User: A lysine on one strand of the head decoration protein from Fusobacteriaceae offers a binder a charged tip, a greasy stem and an accessible backbone. How does a nanobody meet it? Here are the sequences.

Target: MASFERKSYTQERGIKRIQGDMKVVLGKEEVTLETYTALAQSKTDGKFYKYVPGDADKGIIIGLYTGDKIVLTAAGKDVLGTITTQAIVGKEDIKGIDFGTDFTAITQLKQSGIIIVDTIDGTEEA

Starting nanobody: EVQLVESGGGLVQPGGSLRLSCAASGVTGETVLMGWFRQAPGKGREFVATHLSFGGDDRTNYADSVKGRFTISRDNAGNSVYLQMNSLRAEDTAVYYCLFGVLEDSKTGELDDYWGQGTQVTVSS

Reply: Numbering each chain sequentially, without an antibody scheme, that lysine is target K23. In CDR2, binder L52 and F54 rest against it and R59 hydrogen-bonds to its backbone. In CDR3, G109 and L111 pair backbone to backbone with target L80 and D78, while framework F47 covers target T44, D45 and G46. All structures and binding effects here are computed estimates that only experiments could confirm.

User: Tell me plainly whether D57G/L103I/D112G is predicted to help or harm binding.

Reply: It is predicted to harm it. Binder D112 in CDR3 has a salt bridge to target K77 that glycine cannot make, while D57 in CDR2 only grazes K23 and L103 in CDR3 has no steady partner. The variant has no reliable pose, so the cause is uncertain. The starting design remains the incumbent, the best so far.

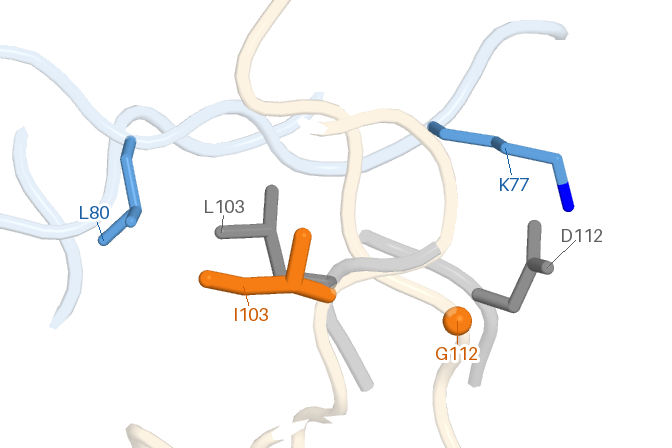
L103I and D112G near target K77 and L80, with old side chains gray, new ones orange and target residues blue. Throughout, dashed lines are the polar contacts of just the one model drawn; a bond that most other predictions lack is treated as absent in the text.

User: Is E104T/D105N a stronger or weaker binder than the incumbent in the model?

Reply: Weaker, as modelled. Neither CDR3 residue has a steady contact beforehand; afterwards T104 brushes target K77 and N105 still has none. Removing negative charge near that lysine may cost some attraction, but the contacts do not settle it.

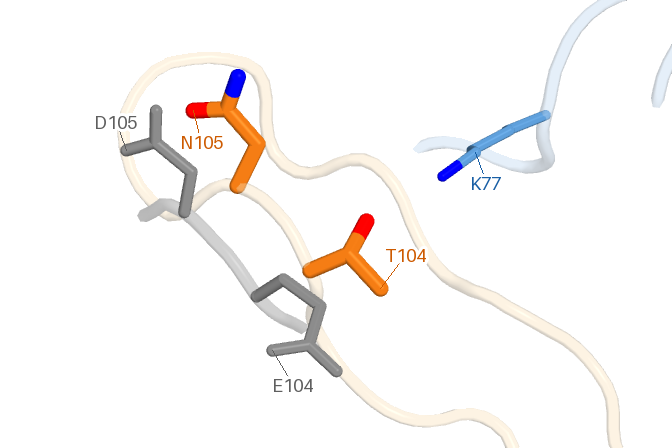
E104T and D105N with target K77.

User: Predict the outcome of F54Y/L103R on complex formation.

Reply: Complex formation is predicted to be disfavoured. Y54 lies against target K23 and L80 just as phenylalanine does, and R103 makes only a glancing contact with L80. A hydroxyl or a charge may be unwelcome beside that leucine, though this round cannot separate them.

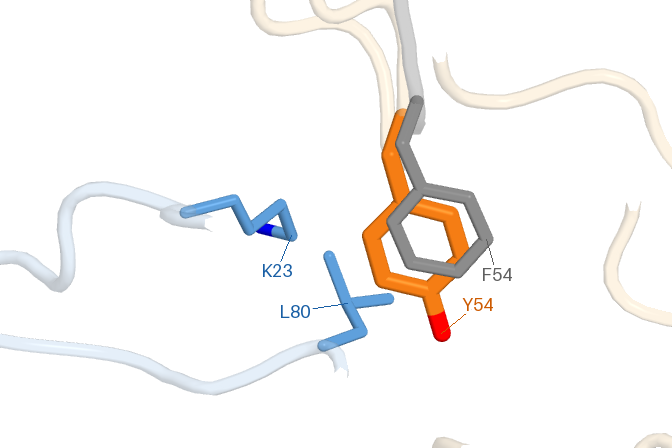
F54Y with target K23 and L80.

User: Does L103E/L111R show enhanced predicted affinity?

Reply: No, the prediction is greatly diminished, with no dependable pose. Binder L111 sits against target V25 and D78, whereas L103 has no steady contact. Arginine probably suits the nonpolar valine poorly, although the new glutamate may also contribute.

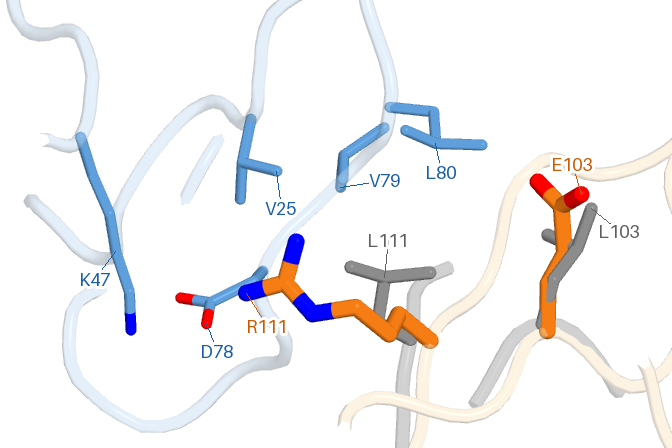
L111R and L103E laid onto the earlier design's pose, with target V25, K47, D78, V79 and L80.

User: Could D57L/E110D give the binder a tighter hold?

Reply: No, a much looser hold is expected, and the model cannot place the variant confidently. Binder E110 in CDR3 leans on target K77, and aspartate has the same charge with less reach. Leucine at 57 also removes an acid near target K23, so either could matter.

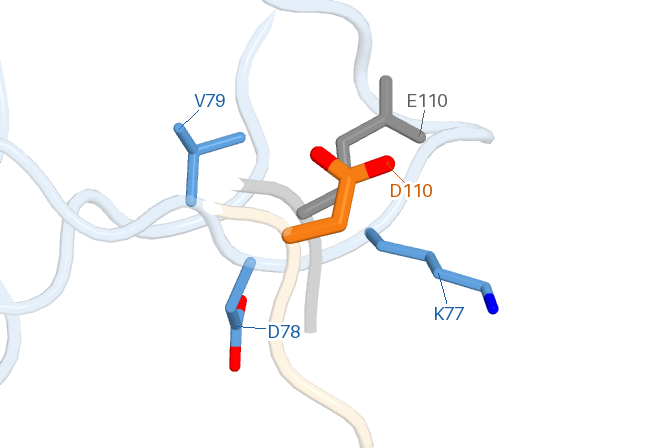
E110D with target K77, D78 and V79.

User: What would you anticipate for binding with G29S/G56S?

Reply: A predicted improvement, making this the new incumbent. Position 29 in CDR1 and position 56 in CDR2 have no steady target contact before or after, but neighbouring binder D57 now settles against target K23. Serine is less flexible than glycine, so it may steady a loop.

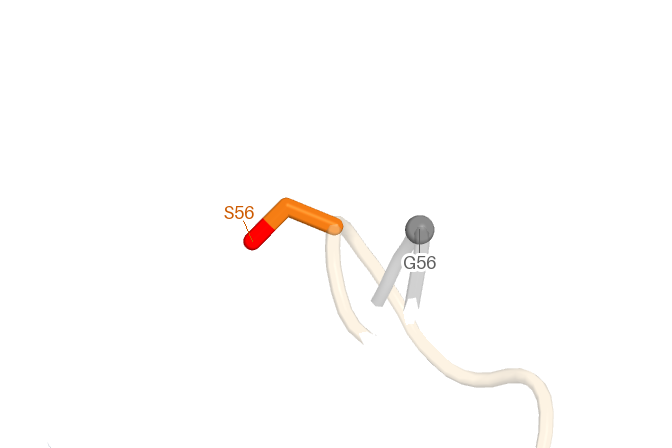
G56S, with no target residue close enough to be drawn.

User: Does D57E/R59D/S106M help or harm predicted binding?

Reply: It harms the prediction badly, leaving no trustworthy pose. In the incumbent, binder D57 and R59 both hydrogen-bond to the target's K23 backbone, and R59 also lies against M22. Lengthening one and reversing the other's charge plausibly disrupts that arrangement. S106 in CDR3 has no steady contact to lose.

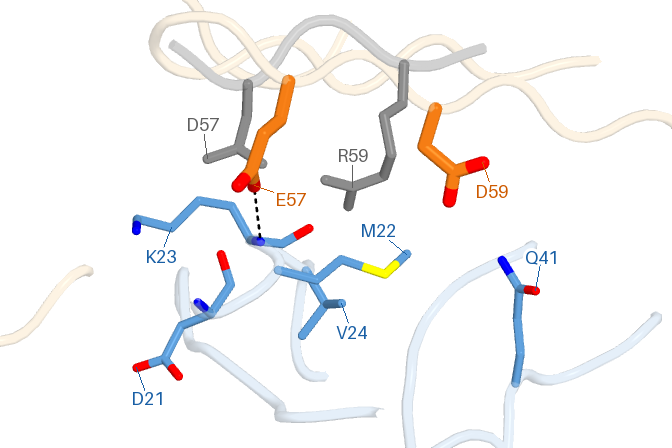
D57E and R59D with target D21, M22, K23, V24 and Q41.

User: Is D57R/K107E/E110D expected to bind more strongly or more weakly?

Reply: Much more weakly, and no pose is convincing in the model. Arginine at 57 would bring positive charge to target K23, and D110 again shortens the side chain resting on target K77. Binder K107 in CDR3 has no steady partner. No single mutation can be blamed.

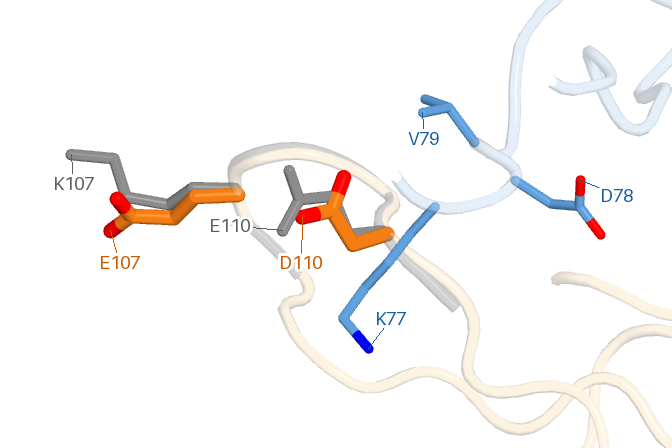
E110D and K107E with target K77, D78 and V79.

User: What does L33A/L111F do to complex formation?

Reply: It is predicted to be strongly disfavoured, without a reliable pose. Binder L33 in CDR1 and L111 both touch target V25. Alanine withdraws nonpolar surface, while a rigid aromatic ring may not fit where L111 also bonds to the target's D78 backbone.

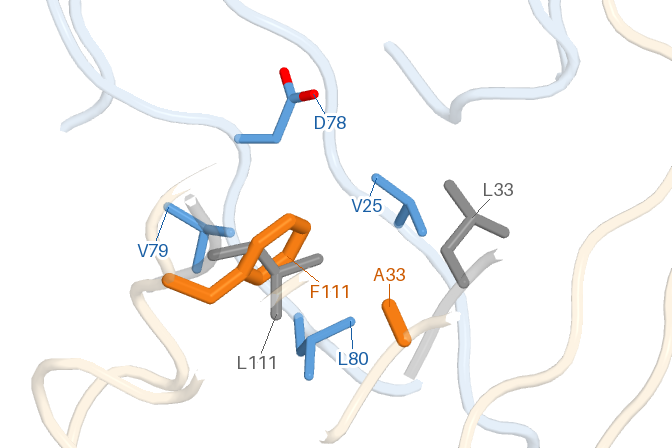
L111F and L33A with target V25, D78, V79 and L80.

User: Is computed affinity enhanced by E104P/S106M/L111V?

Reply: No, computed affinity is sharply diminished and the pose is unresolved. Binder E104 forms a salt bridge with target K77 in this incumbent, which proline cannot keep. Valine at 111 may fall short of target V25, while S106 has no steady contact.

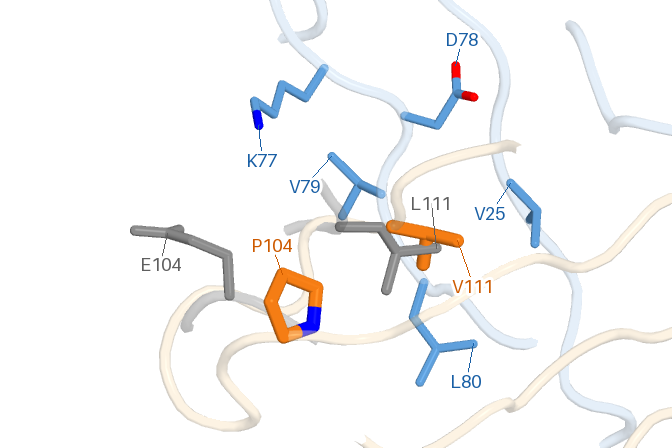
L111V and E104P with target V25, K77, D78, V79 and L80.

User: Might D112N/D113E tighten the hold?

Reply: Yes, a tighter hold is predicted, and both mutations join the incumbent. Binder N112 trades the salt bridge to target K77 for a hydrogen bond. The longer E113, also in CDR3, keeps a salt bridge to target K28 and adds one to K47, though it stays near the like-charged D78. Extra reach or less crowded negative charge could explain the gain.

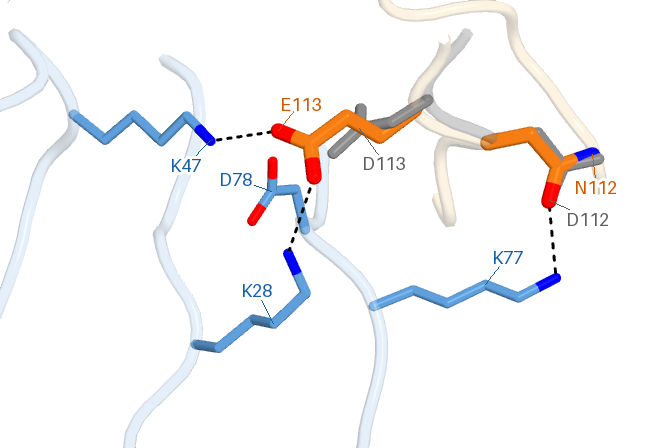
D113E and D112N with target K28, K47, K77 and D78.

User: What outcome would you expect from E30R/G101K/E113D?

Reply: An improvement in predicted binding, so this becomes the incumbent. Where glycine has no steady contact, binder K101 in CDR3 lies against target V25 and forms a salt bridge with D78, despite nearby K47. Binder L111 also gains target V79 and L80.

These gains may outweigh the losses: returning to D113 gives up the bridges to target K28 and K47, and binder L33 and F37 leave target V25 and D45. Position 30 in CDR1 has no steady contact either way. K101 is a plausible contributor, but is not tested alone.

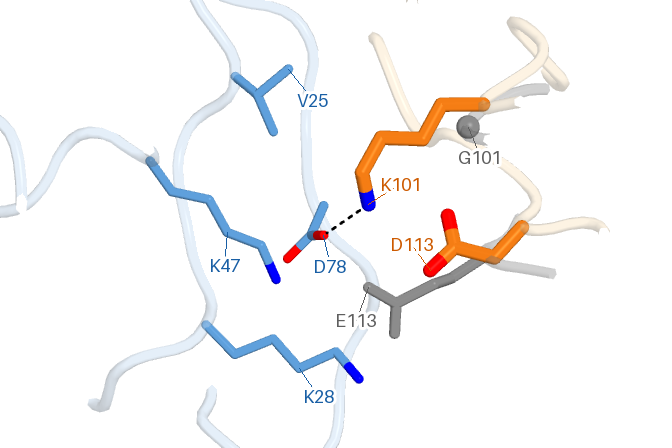
E113D and G101K with target V25, K28, K47 and D78.

User: Plainly, does D57L/L111I help or harm?

Reply: It is predicted to do severe harm, with no confident placement. Binder D57 now touches target M22 and holds K23 by both a backbone hydrogen bond and a salt bridge, which leucine's side chain cannot supply. L111 nestles among target V25, D78, V79 and L80, where isoleucine's earlier branch may fit poorly.

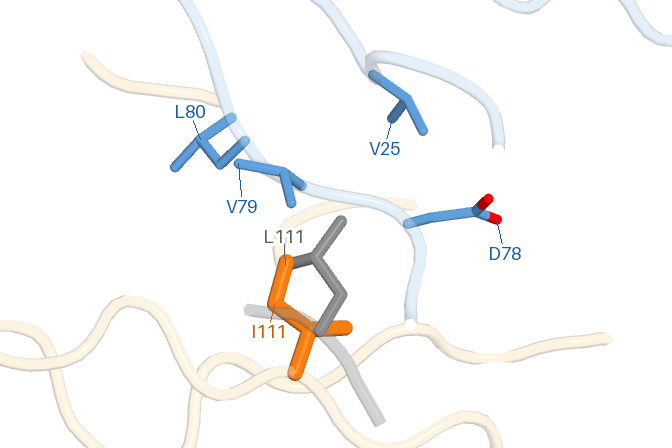
L111I laid onto the earlier design's pose, with target V25, D78, V79 and L80.

User: Is V32N/T108K stronger or weaker than the incumbent?

Reply: Far weaker, by prediction. Binder V32 in CDR1 rests on target L80, and polar asparagine loses that contact. In CDR3, T108 skims target I70 and V79, and lysine skims only V79. Binder D57 also loses its packing and salt bridge with K23, suggesting a disturbance beyond the mutated positions.

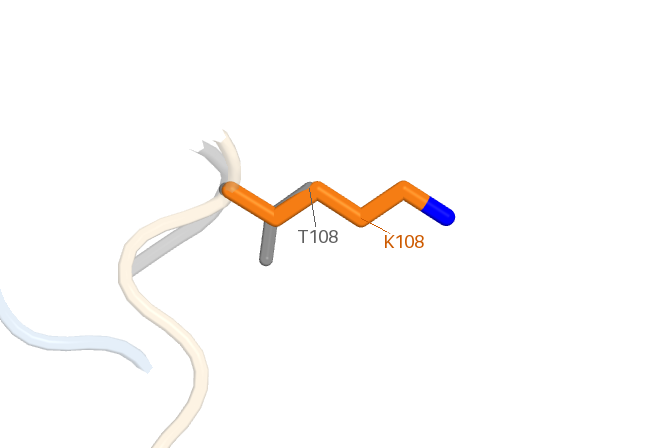
T108K, with no target residue close enough to be drawn.

User: Predict the effect of L52I/R59Q/G109L on complex formation.

Reply: It is predicted to be heavily disfavoured. Binder I52 keeps target K23 but loses V24. Q59 retains the M22 contact and the K23 backbone bond, and L109 still pairs with the target's L80 backbone. However, binder D57 lets go of K23, perhaps because its CDR2 neighbours no longer position it.

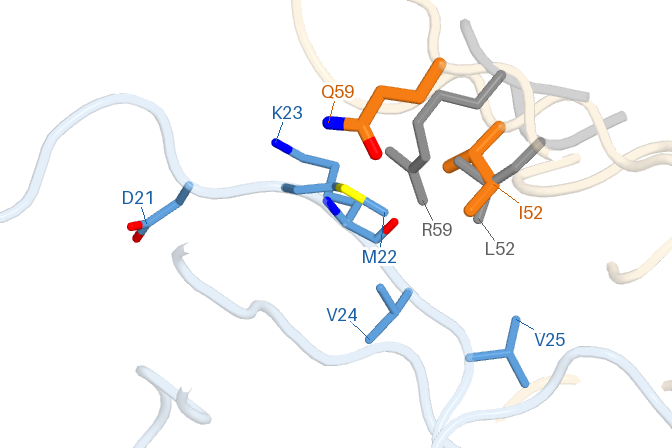
R59Q and L52I with target D21, M22, K23, V24 and V25.

User: Does R59G/L103E/G109A enhance affinity in the model?

Reply: No, modelled affinity is much diminished. Glycine at 59 loses target M22 and K23, and binder D57 again releases K23, which now has the like-charged binder R30 nearby. L103 rests on target L80 in the incumbent, whereas glutamate hardly reaches it. A109 keeps its backbone bond and binder L33 regains target V25, apparently too little to compensate.

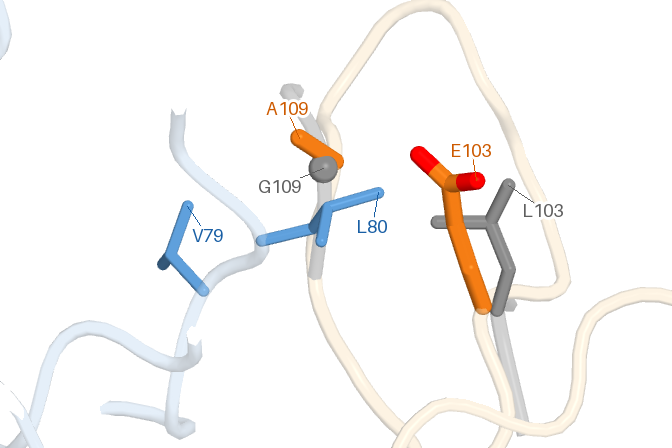
G109A and L103E with target V79 and L80.

User: Could L52N/L111N give a tighter hold?

Reply: No, a far looser one is predicted, with no credible pose. Binder L52 covers target K23 and V24, and L111 covers the patch around V25 and L80. Asparagine is similar in size but polar, so it probably serves these greasy surfaces poorly.

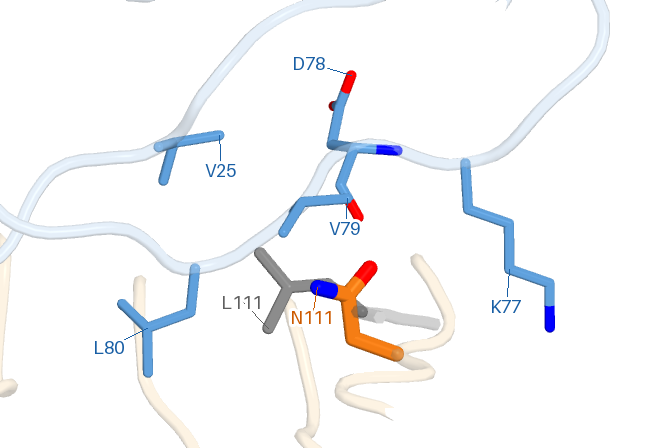
L111N laid onto the earlier design's pose, with target V25, K77, D78, V79 and L80.

User: Which design is best overall, and what does this target want?

Reply: The best comes from round twelve and carries G29S/E30R/G56S/G101K/D112N. It is predicted to bind far better than the start, with a confidently modelled interface.

Final nanobody: EVQLVESGGGLVQPGGSLRLSCAASGVTSRTVLMGWFRQAPGKGREFVATHLSFGSDDRTNYADSVKGRFTISRDNAGNSVYLQMNSLRAEDTAVYYCLFKVLEDSKTGELNDYWGQGTQVTVSS

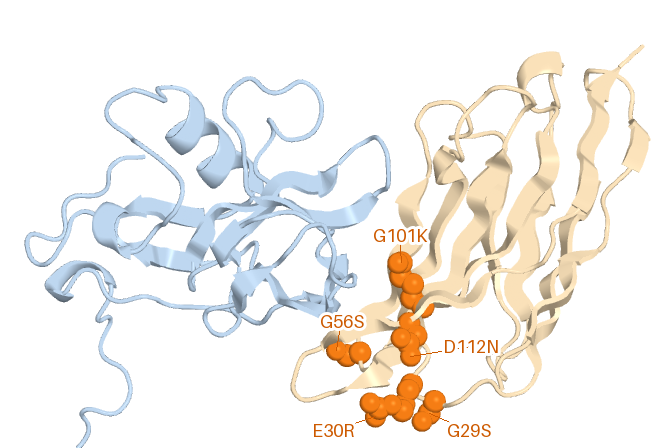
The whole final complex, with the target pale blue, the binder pale orange and side chains that differ from the start as orange spheres.

Around target M22 to V24, the predictions favour aspartate at binder 57 and arginine at 59 for polar bonds to K23, flanked by nonpolar L52 and F54. Across target V25 and D78 to L80, they favour leucine at 111, nonpolar V32 and L103, and backbone pairing through G109 and L111. Binder K101 suits the place where target V25 meets acidic D78. Target K77 is met by binder E104, E110 and neutral N112, and framework F47 covers the loop at target T44 and D45.

The predictions argue against replacing D57, R59 or L111, even with similar residues, shortening E110, or putting polar groups against target L80. Because every round combines mutations, these are recurring patterns, and no position's effect is isolated.